# A nanobody against an SCP2 domain-containing protein

A phenylalanine on a target helix marks this site, with side chains from all three of the starting nanobody's binding loops (CDRs) gathered around it. The target is an SCP2 domain-containing protein from Bacillaceae.

Target sequence: MQDKESVPRNKAYIDYRILRCTLMEQLAKSFIQELEQKQHVFQVLQNRRLTVHFHSEAEHLYLRIEDGRADVISPIECEMEIYGPKTTLTHLFQKKIKLRQLMKEQPIQIKGPFRSILLLETILYLGKN

Starting nanobody: EVQLVESGGGVVQPGRSLRLSCAASGFTFSDYLMHWVRQAPGKGLEWIGNIFDETYRDYNPSLKSLVTISRDDSTNTLYLQMNSLRAEDTAIYYCARAMFYIYYGNFLSSIDSWGKGTLVTVSS

Predicted complex (target, then binder):
């Protein structure tokens, strides 16, 4: 009934590293793309590039956010740094906790220039709905 | 590399005015809140004021009537205008860059870069 030659052996079933390595990346990209759909967030981000480093214990994620799109980039010194527990950042990206609540109730740190902090607050305000 | 270079200091007579400049390089100047701070001989640091843009400008109340802080983001330059100078205004004047942190809803700031300063001496 089933043909061994029609089923790729381990390669097709276990390109596992790619799927597993991108979980946080995929969640972060989805979160940013949903923010992009909001007209005011898109306008705030237009013609502006923001680099963000998310740091959670042993995990690092470096994003470039430009014109409402998020791309994973190689490690660089980023304009904004966000430190926090992995579970907290995951819940944020999955929309299980709102960023305003997270900033007030969880041990998360956000570091950056004044303009980047103002931009984040603007995005938080516009992204509530 | 972040660099802040003050200029415009020197010896001035009491009652005169003086404008200091700070040339910034190595970072996106327009993104940062900037400070002026001074240190008189034998004294601690005294905050003069800060600026981000026209809506974010603040001054030490004791100096507010004597100083004006401005910036030109197109030339990456911070300015301090001082008027009616007195002997007690003799100090090293520093340009400084602020970094901001958010922790448990609290906004904290610190100066993460300083210039080497420029000396202003008001002759007695």
């Amino acid at each position: 009934m089933q043909d061994k030659e029609s089923v790729p052996r381990n390669k097709a079933y276990i390109d596992y590293r790619i799927l597993r390595c991108t979980l946080m990346e995929q969640l972060a990209k989805s979160f940013i793309q949903e923010l992009e759909q909001k007209q005011h967030v898109f306008q705030v981000l237009q013609n502006r590039r923001l680099t963000v480093h998310f740091h959670s214990e042993a995990e690092h994620l470096y994003l470039r956010i430009e014109d409402g799109r998020a791309d994973v980039i190689s490690p660089i010194e980023c304009e904004m740094e966000i430190y926090g527990p992995k579970t907290t950042l995951t819940h944020l990206f999955q929309k299980k906790i709102k960023l305003r609540q997270l900033m007030k109730e969880q041990p998360i740190q956000i570091k950056g220039p004044f303009r980047s902090i103002l931009l984040l607050e603007t995005i938080l305000y516009l992204g509530k709905n | 590399e972040v660099q802040l270079v003050e200029s415009g200091g020197g010896v001035v007579q009491p009652g005169r005015s003086l404008r200091l400049s700070c040339a910034a390089s190595g970072f996106t100047f327009s993104d940062y809140l900037m400070h002026w701070v001074r240190q008189a001989p034998g004294k601690g640091l005294e905050w003069i004021g800060n600026i981000f843009d026209e809506t974010y400008r603040d001054y030490n109340p004791s100096l507010k009537s004597l100083v004006t802080i401005s910036r030109d983001d197109s030339t990456n330059t911070l300015y301090l205008q001082m008027n009616s100078l007195r002997a007690e205004d003799t100090a090293i004047y520093y340009c400084a860059r602020a970094m901001f942190y958010i922790y448990y809803g609290n906004f904290l700031s610190s100066i993460d870069s300083w210039g080497k300063g420029t000396l202003v001496t008001v002759s007695s």

All structures here are computed, and every outcome is a prediction from a modelled interface rather than a measurement. Residues are numbered sequentially along each chain, not by an antibody scheme. Each candidate makes one edit to the baseline, the best design so far, and is compared with it.

## CDR2 and the target helix

What happens when the binder's phenylalanine 52 is changed to tryptophan?

Prediction: Binding is reduced. In the baseline, Phe52 lies against the target's Phe114, Arg115 and Leu118. With tryptophan, the complex cannot be modelled reliably. The larger ring may fit poorly against this helix, and Phe52 stays.

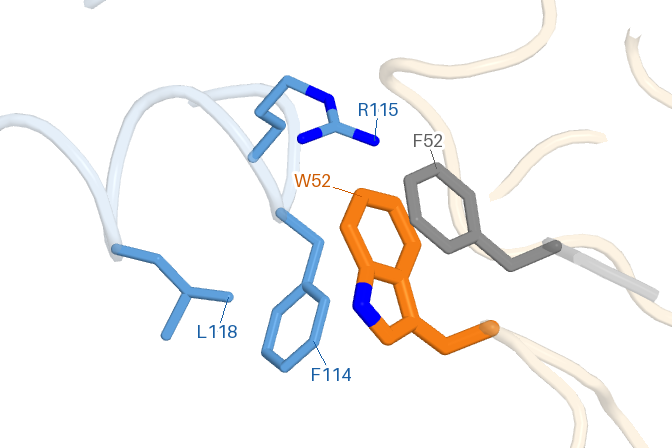
Binder phenylalanine 52 to tryptophan, with the old side chain in gray, the new one in orange, and target Phe114, Arg115 and Leu118 in blue. Dashes in these pictures mark polar contacts in a single prediction; some don't hold up in repeat predictions, and the text doesn't count them.

How does aspartate 58 to asparagine, also in CDR2, fare?

Prediction: The edit improves predicted binding. Neither residue keeps a steady contact with the target, although elsewhere the binder's Tyr103 now meets target Ile108. Removing a negative charge may help, but the contacts do not establish why. Asn58 joins the baseline.

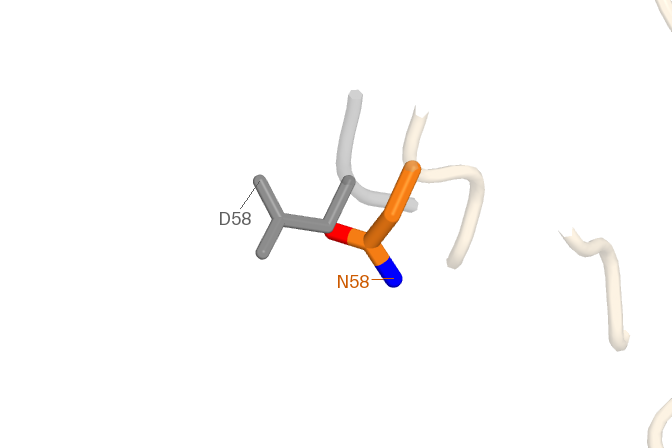
Binder aspartate 58 to asparagine, with no target residue near enough to draw.

## CDR3 along the target strand and loops

What does phenylalanine 100 to asparagine do in CDR3?

Prediction: Binding is greatly reduced. The binder's Phe100 forms a backbone hydrogen bond with target Gly112 and rests its ring on target Phe114. The candidate has no dependable pose, perhaps because a small polar amide cannot replace that nonpolar contact. The edit is dropped.

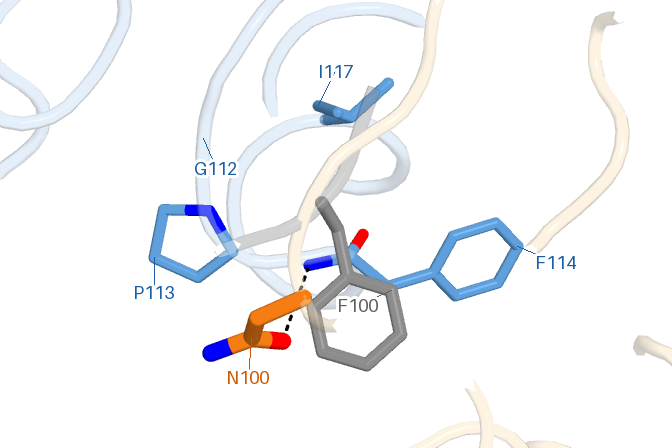
Binder phenylalanine 100 to asparagine, beside target Gly112, Pro113, Phe114 and Ile117.

And the binder's phenylalanine 100 to lysine?

Prediction: Here too, predicted binding is sharply reduced. No trustworthy arrangement replaces the contacts with target Gly112 and Phe114. Lysine has a long hydrocarbon stem, but its charged tip probably suits this greasy patch poorly. Phe100 remains.

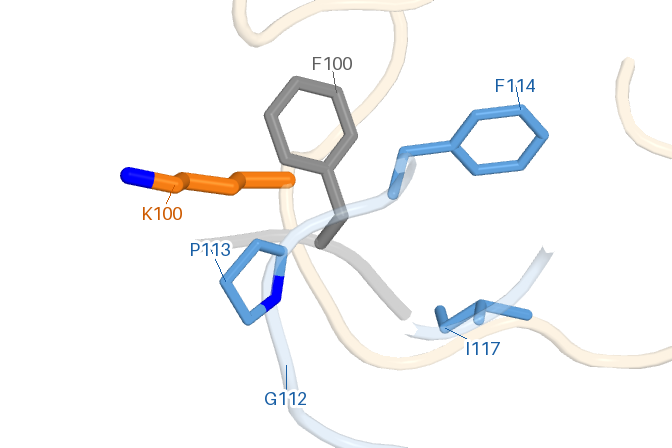
Binder phenylalanine 100 to lysine, with target Gly112, Pro113, Phe114 and Ile117.

Farther along CDR3, what follows from tyrosine 104 to aspartate?

Prediction: This candidate shows reduced binding. The tyrosine lies across the target's Glu105, Gln106 and Pro107, whereas aspartate only grazes target Met103 and Ile108. The binder's Asp31, Leu33 and Ile102 also lose contact with target Pro113, Phe114 and Ile117, respectively. A short acid likely covers this surface less well than a broad ring, and Tyr104 is kept.

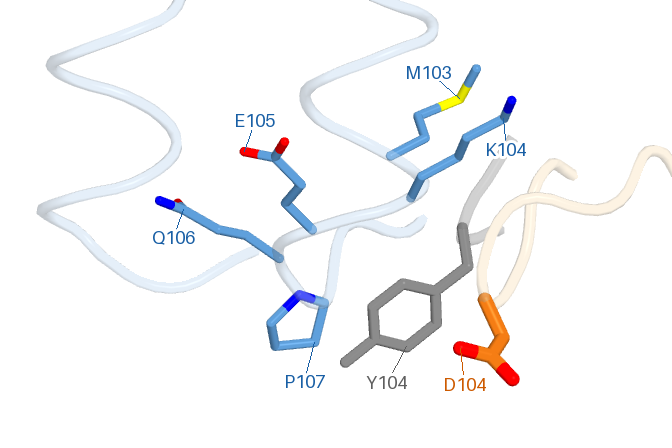
Binder tyrosine 104 to aspartate, along the target stretch from Met103 to Pro107.

What is the effect of the binder's methionine 99 to glutamine?

Prediction: Binding is reduced. Glutamine still touches target Lys111 and Gly112, but the binder's Asp31 parts from target Pro113, and its Tyr103 from target Pro107 and Ile108. The more polar side chain may subtly alter how the loops sit. The baseline keeps Met99.

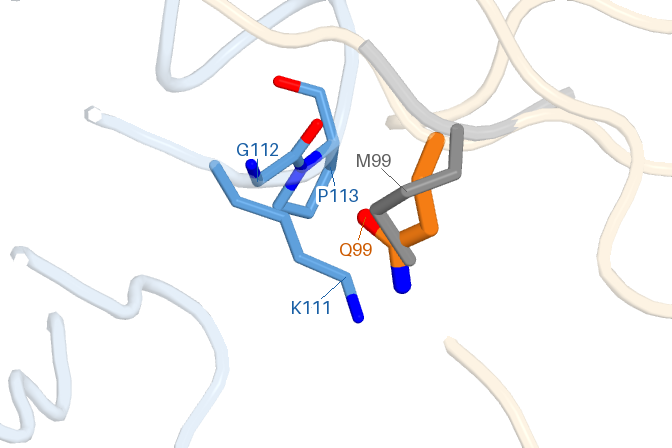
Binder methionine 99 to glutamine, next to target Lys111, Gly112 and Pro113.

## Around the start of the target helix

Back in CDR2, how does phenylalanine 52 to glutamine compare?

Prediction: The edit greatly reduces predicted binding. The baseline ring touches target Phe114 and Arg115, while the candidate cannot be placed with confidence. Since tryptophan also does worse, the position seems to favor both the size and the nonpolar character of phenylalanine, which stays.

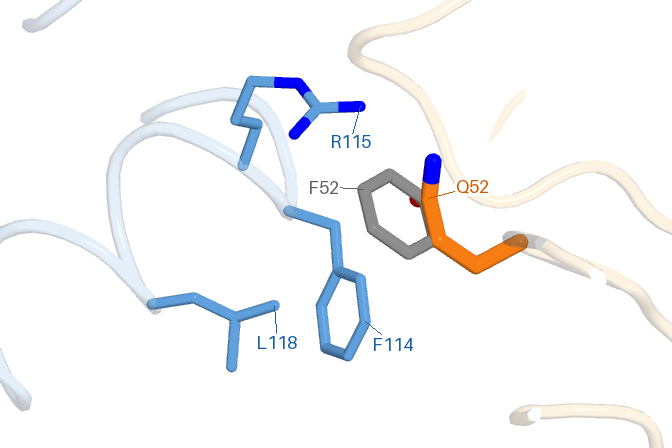
Binder phenylalanine 52 to glutamine, laid onto the baseline pose with target Phe114, Arg115 and Leu118.

What about the binder's phenylalanine 100 to arginine?

Prediction: Binding is strongly reduced. Where phenylalanine meets target Gly112 and Phe114, arginine yields no reliable complex. As with lysine, placing a charge against a nonpolar surface is a plausible cost. The edit is not kept.

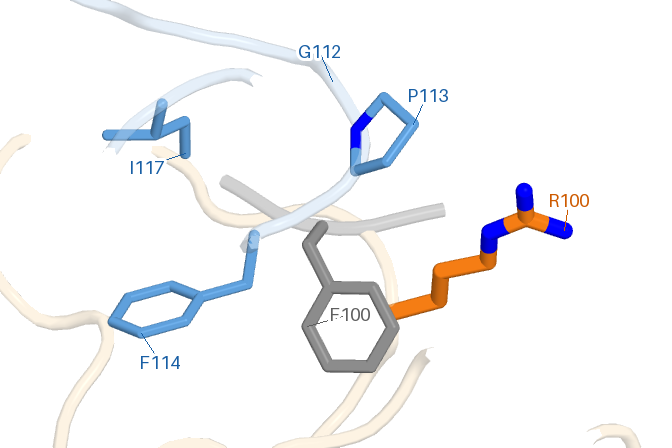
Binder phenylalanine 100 to arginine, near target Gly112, Pro113, Phe114 and Ile117.

And the binder's phenylalanine 100 to valine?

Prediction: Binding is essentially unchanged. Valine preserves the backbone bond to target Gly112 and the contact with Phe114, and also reaches Ile117. Elsewhere, the binder's Met99 touches target Pro113 and its Tyr101 hydrogen-bonds to target Gln109, while its Asp31 and Tyr103 lose some packing. In this pose, position 100 appears to need a nonpolar side chain, though not necessarily a ring. With no clear gain, Phe100 stays.

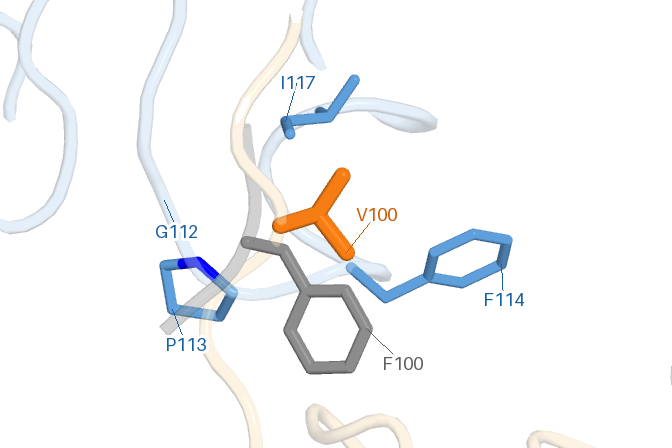
Binder phenylalanine 100 to valine, alongside target Gly112, Pro113, Phe114 and Ile117.

How does the binder respond to methionine 99 to histidine?

Prediction: Its binding is greatly reduced. Methionine fits against target Lys111 and Gly112, but with histidine the placement becomes uncertain. A rigid polar ring may be unable to follow the surface as a flexible chain does. Met99 is retained.

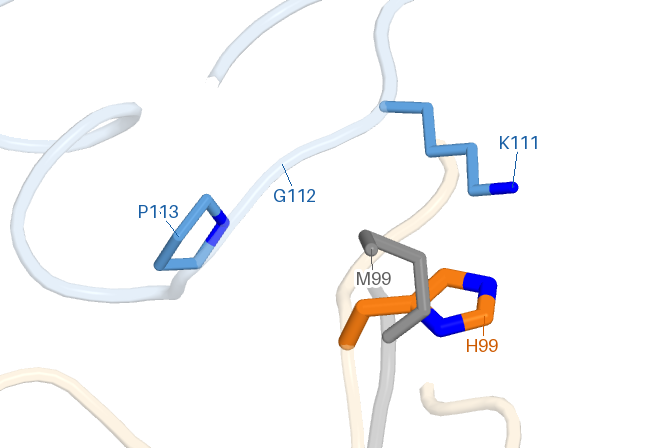
Binder methionine 99 to histidine, with target Lys111, Gly112 and Pro113.

In CDR1, what comes of aspartate 31 to leucine?

Prediction: The edit leaves binding about unchanged. Aspartate forms a salt bridge with target Arg115 but also sits near the like charge of target Glu79. Leucine gives up both interactions, lies against target Glu79, Pro113 and Arg115, and keeps the backbone bonds to Phe114 and Arg115. The binder's Ser30 loses its hydrogen bond to that arginine. Gains and losses plausibly cancel, and Asp31 remains.

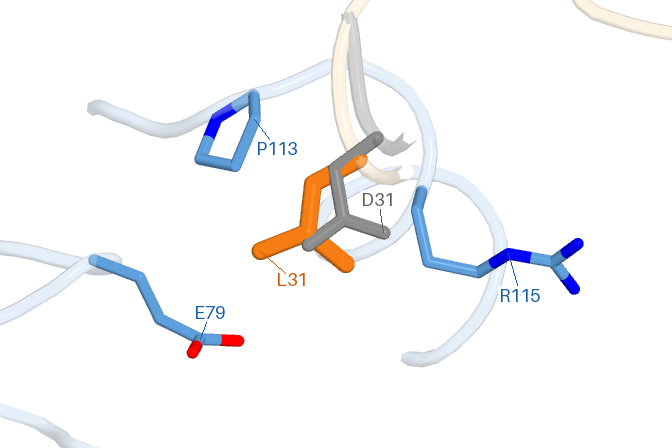
Binder aspartate 31 to leucine, beside target Glu79, Pro113 and Arg115.

## The two sides of CDR3

What happens with the binder's serine 109 to leucine?

Prediction: Binding is greatly improved. Neither residue has a lasting contact with the target, yet the pose shifts. The backbone bond to target Gly112 passes from the binder's Phe100 to its Met99. Binder Phe100 now leans on target Lys111, and binder Tyr101 on target Met103.

CDR3 thus seems to slide along the target by about one residue. Leucine may favor this arrangement by changing how the loop folds against the nanobody itself. Leu109 is carried forward with Asn58.

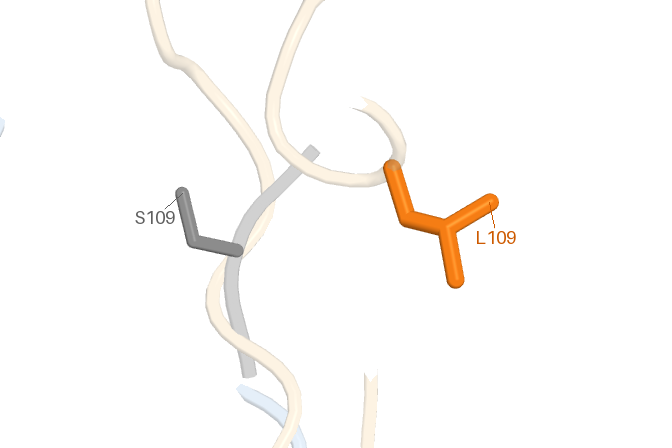
Binder serine 109 to leucine, with the old binder laid onto the new pose and no target residue close enough to draw.

On this baseline, what does the binder's phenylalanine 100 to lysine do?

Prediction: Once more, binding is greatly reduced. The ring now rests on target Lys111, and the candidate finds no convincing pose. Repulsion between the lysines could contribute, although lysine also fares badly on the earlier baseline, suggesting a broader need for a nonpolar residue. Phe100 is kept.

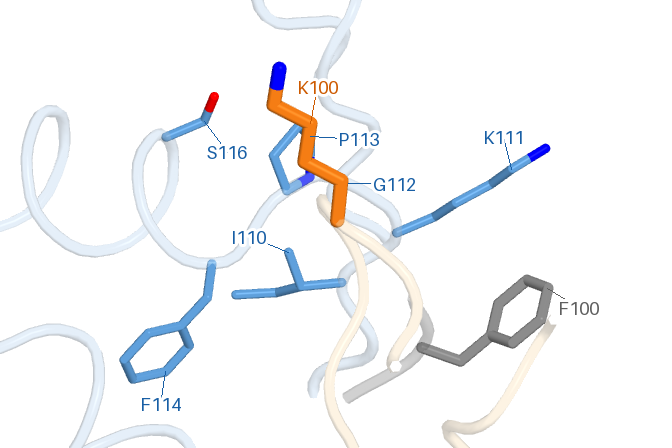
Binder phenylalanine 100 to lysine, laid onto the baseline pose with target Ile110 through Phe114 and Ser116.

How does the binder's methionine 99 to aspartate turn out?

Prediction: The candidate has reduced binding. Aspartate gains a salt bridge with target Lys111 and keeps the backbone bond to Gly112, but no longer packs against that glycine. The binder's Tyr101 leaves target Met103, and its Tyr103 leaves target Gln106 and Pro107. New contacts, from binder Phe100 to target Gln109 and binder Tyr103 to target Met103, apparently do not compensate, even with the added charge pair. Met99 stays.

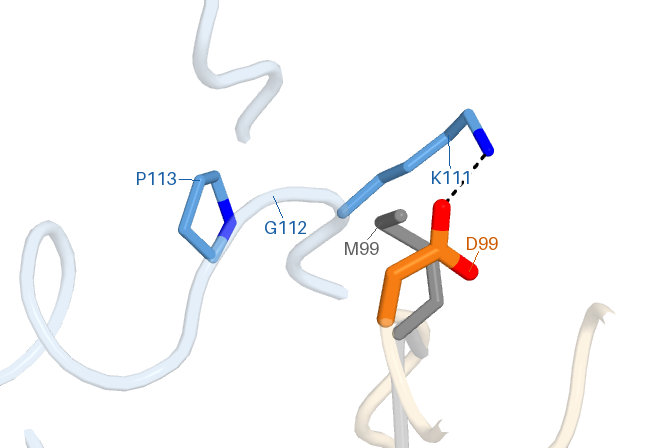
Binder methionine 99 to aspartate, next to target Lys111, Gly112 and Pro113.

What is the result of the binder's isoleucine 102 to asparagine?

Prediction: Binding is improved. In the starting pose, Ile102 sits against target Met103 and Ile117, but in this baseline it only brushes target Ile108 and Gln109, as does asparagine. The contacts do not explain the gain, though a polar residue may suit a position that is probably more exposed now. Asn102 is adopted.

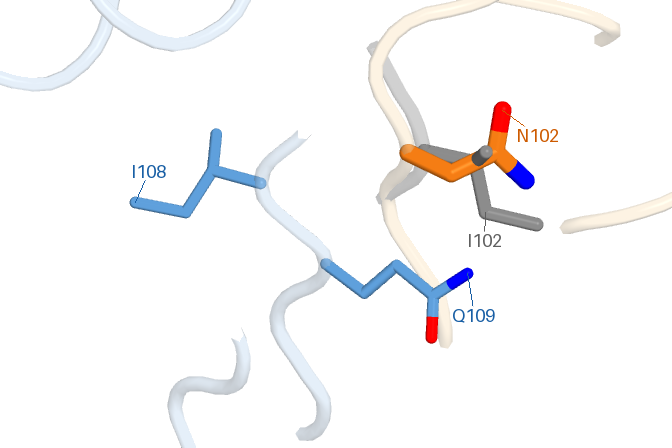
Binder isoleucine 102 to asparagine, near target Ile108 and Gln109.

## The whole interface

The best design combines aspartate 58 to asparagine, serine 109 to leucine and isoleucine 102 to asparagine. Its predicted binding is greatly improved over the start, and its interface is modelled with confidence.

Final nanobody: EVQLVESGGGVVQPGRSLRLSCAASGFTFSDYLMHWVRQAPGKGLEWIGNIFDETYRNYNPSLKSLVTISRDDSTNTLYLQMNSLRAEDTAIYYCARAMFYNYYGNFLLSIDSWGKGTLVTVSS

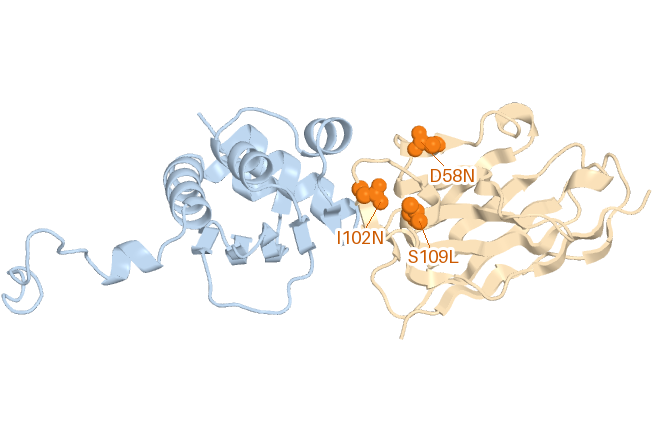
The final complex, with the target in pale blue, the binder in pale orange and the side chains that differ from the start as orange spheres.

The predictions favor a binder that surrounds target Phe114 with nonpolar and aromatic side chains, here Leu33, Phe52, Tyr56 and Tyr101. Backbone hydrogen bonds line the site, linking binder Asp31 to target Phe114 and Arg115, and binder Met99, Tyr101 and Tyr103 to target Gly112, Ile110 and Ile108, respectively. Asp31 also forms salt bridges with target Arg48 and Arg115, although leucine does about as well in the earlier pose.

Among the binder residues compared, the models prefer phenylalanine at 52, methionine at 99, a nonpolar side chain at 100 and, at least in the earlier pose, tyrosine at 104. They also favor Asn58, Asn102 and especially Leu109, which make little or no direct contact. They argue against a larger ring or an amide at 52, polar or charged replacements at 99 and 100, and aspartate at 104.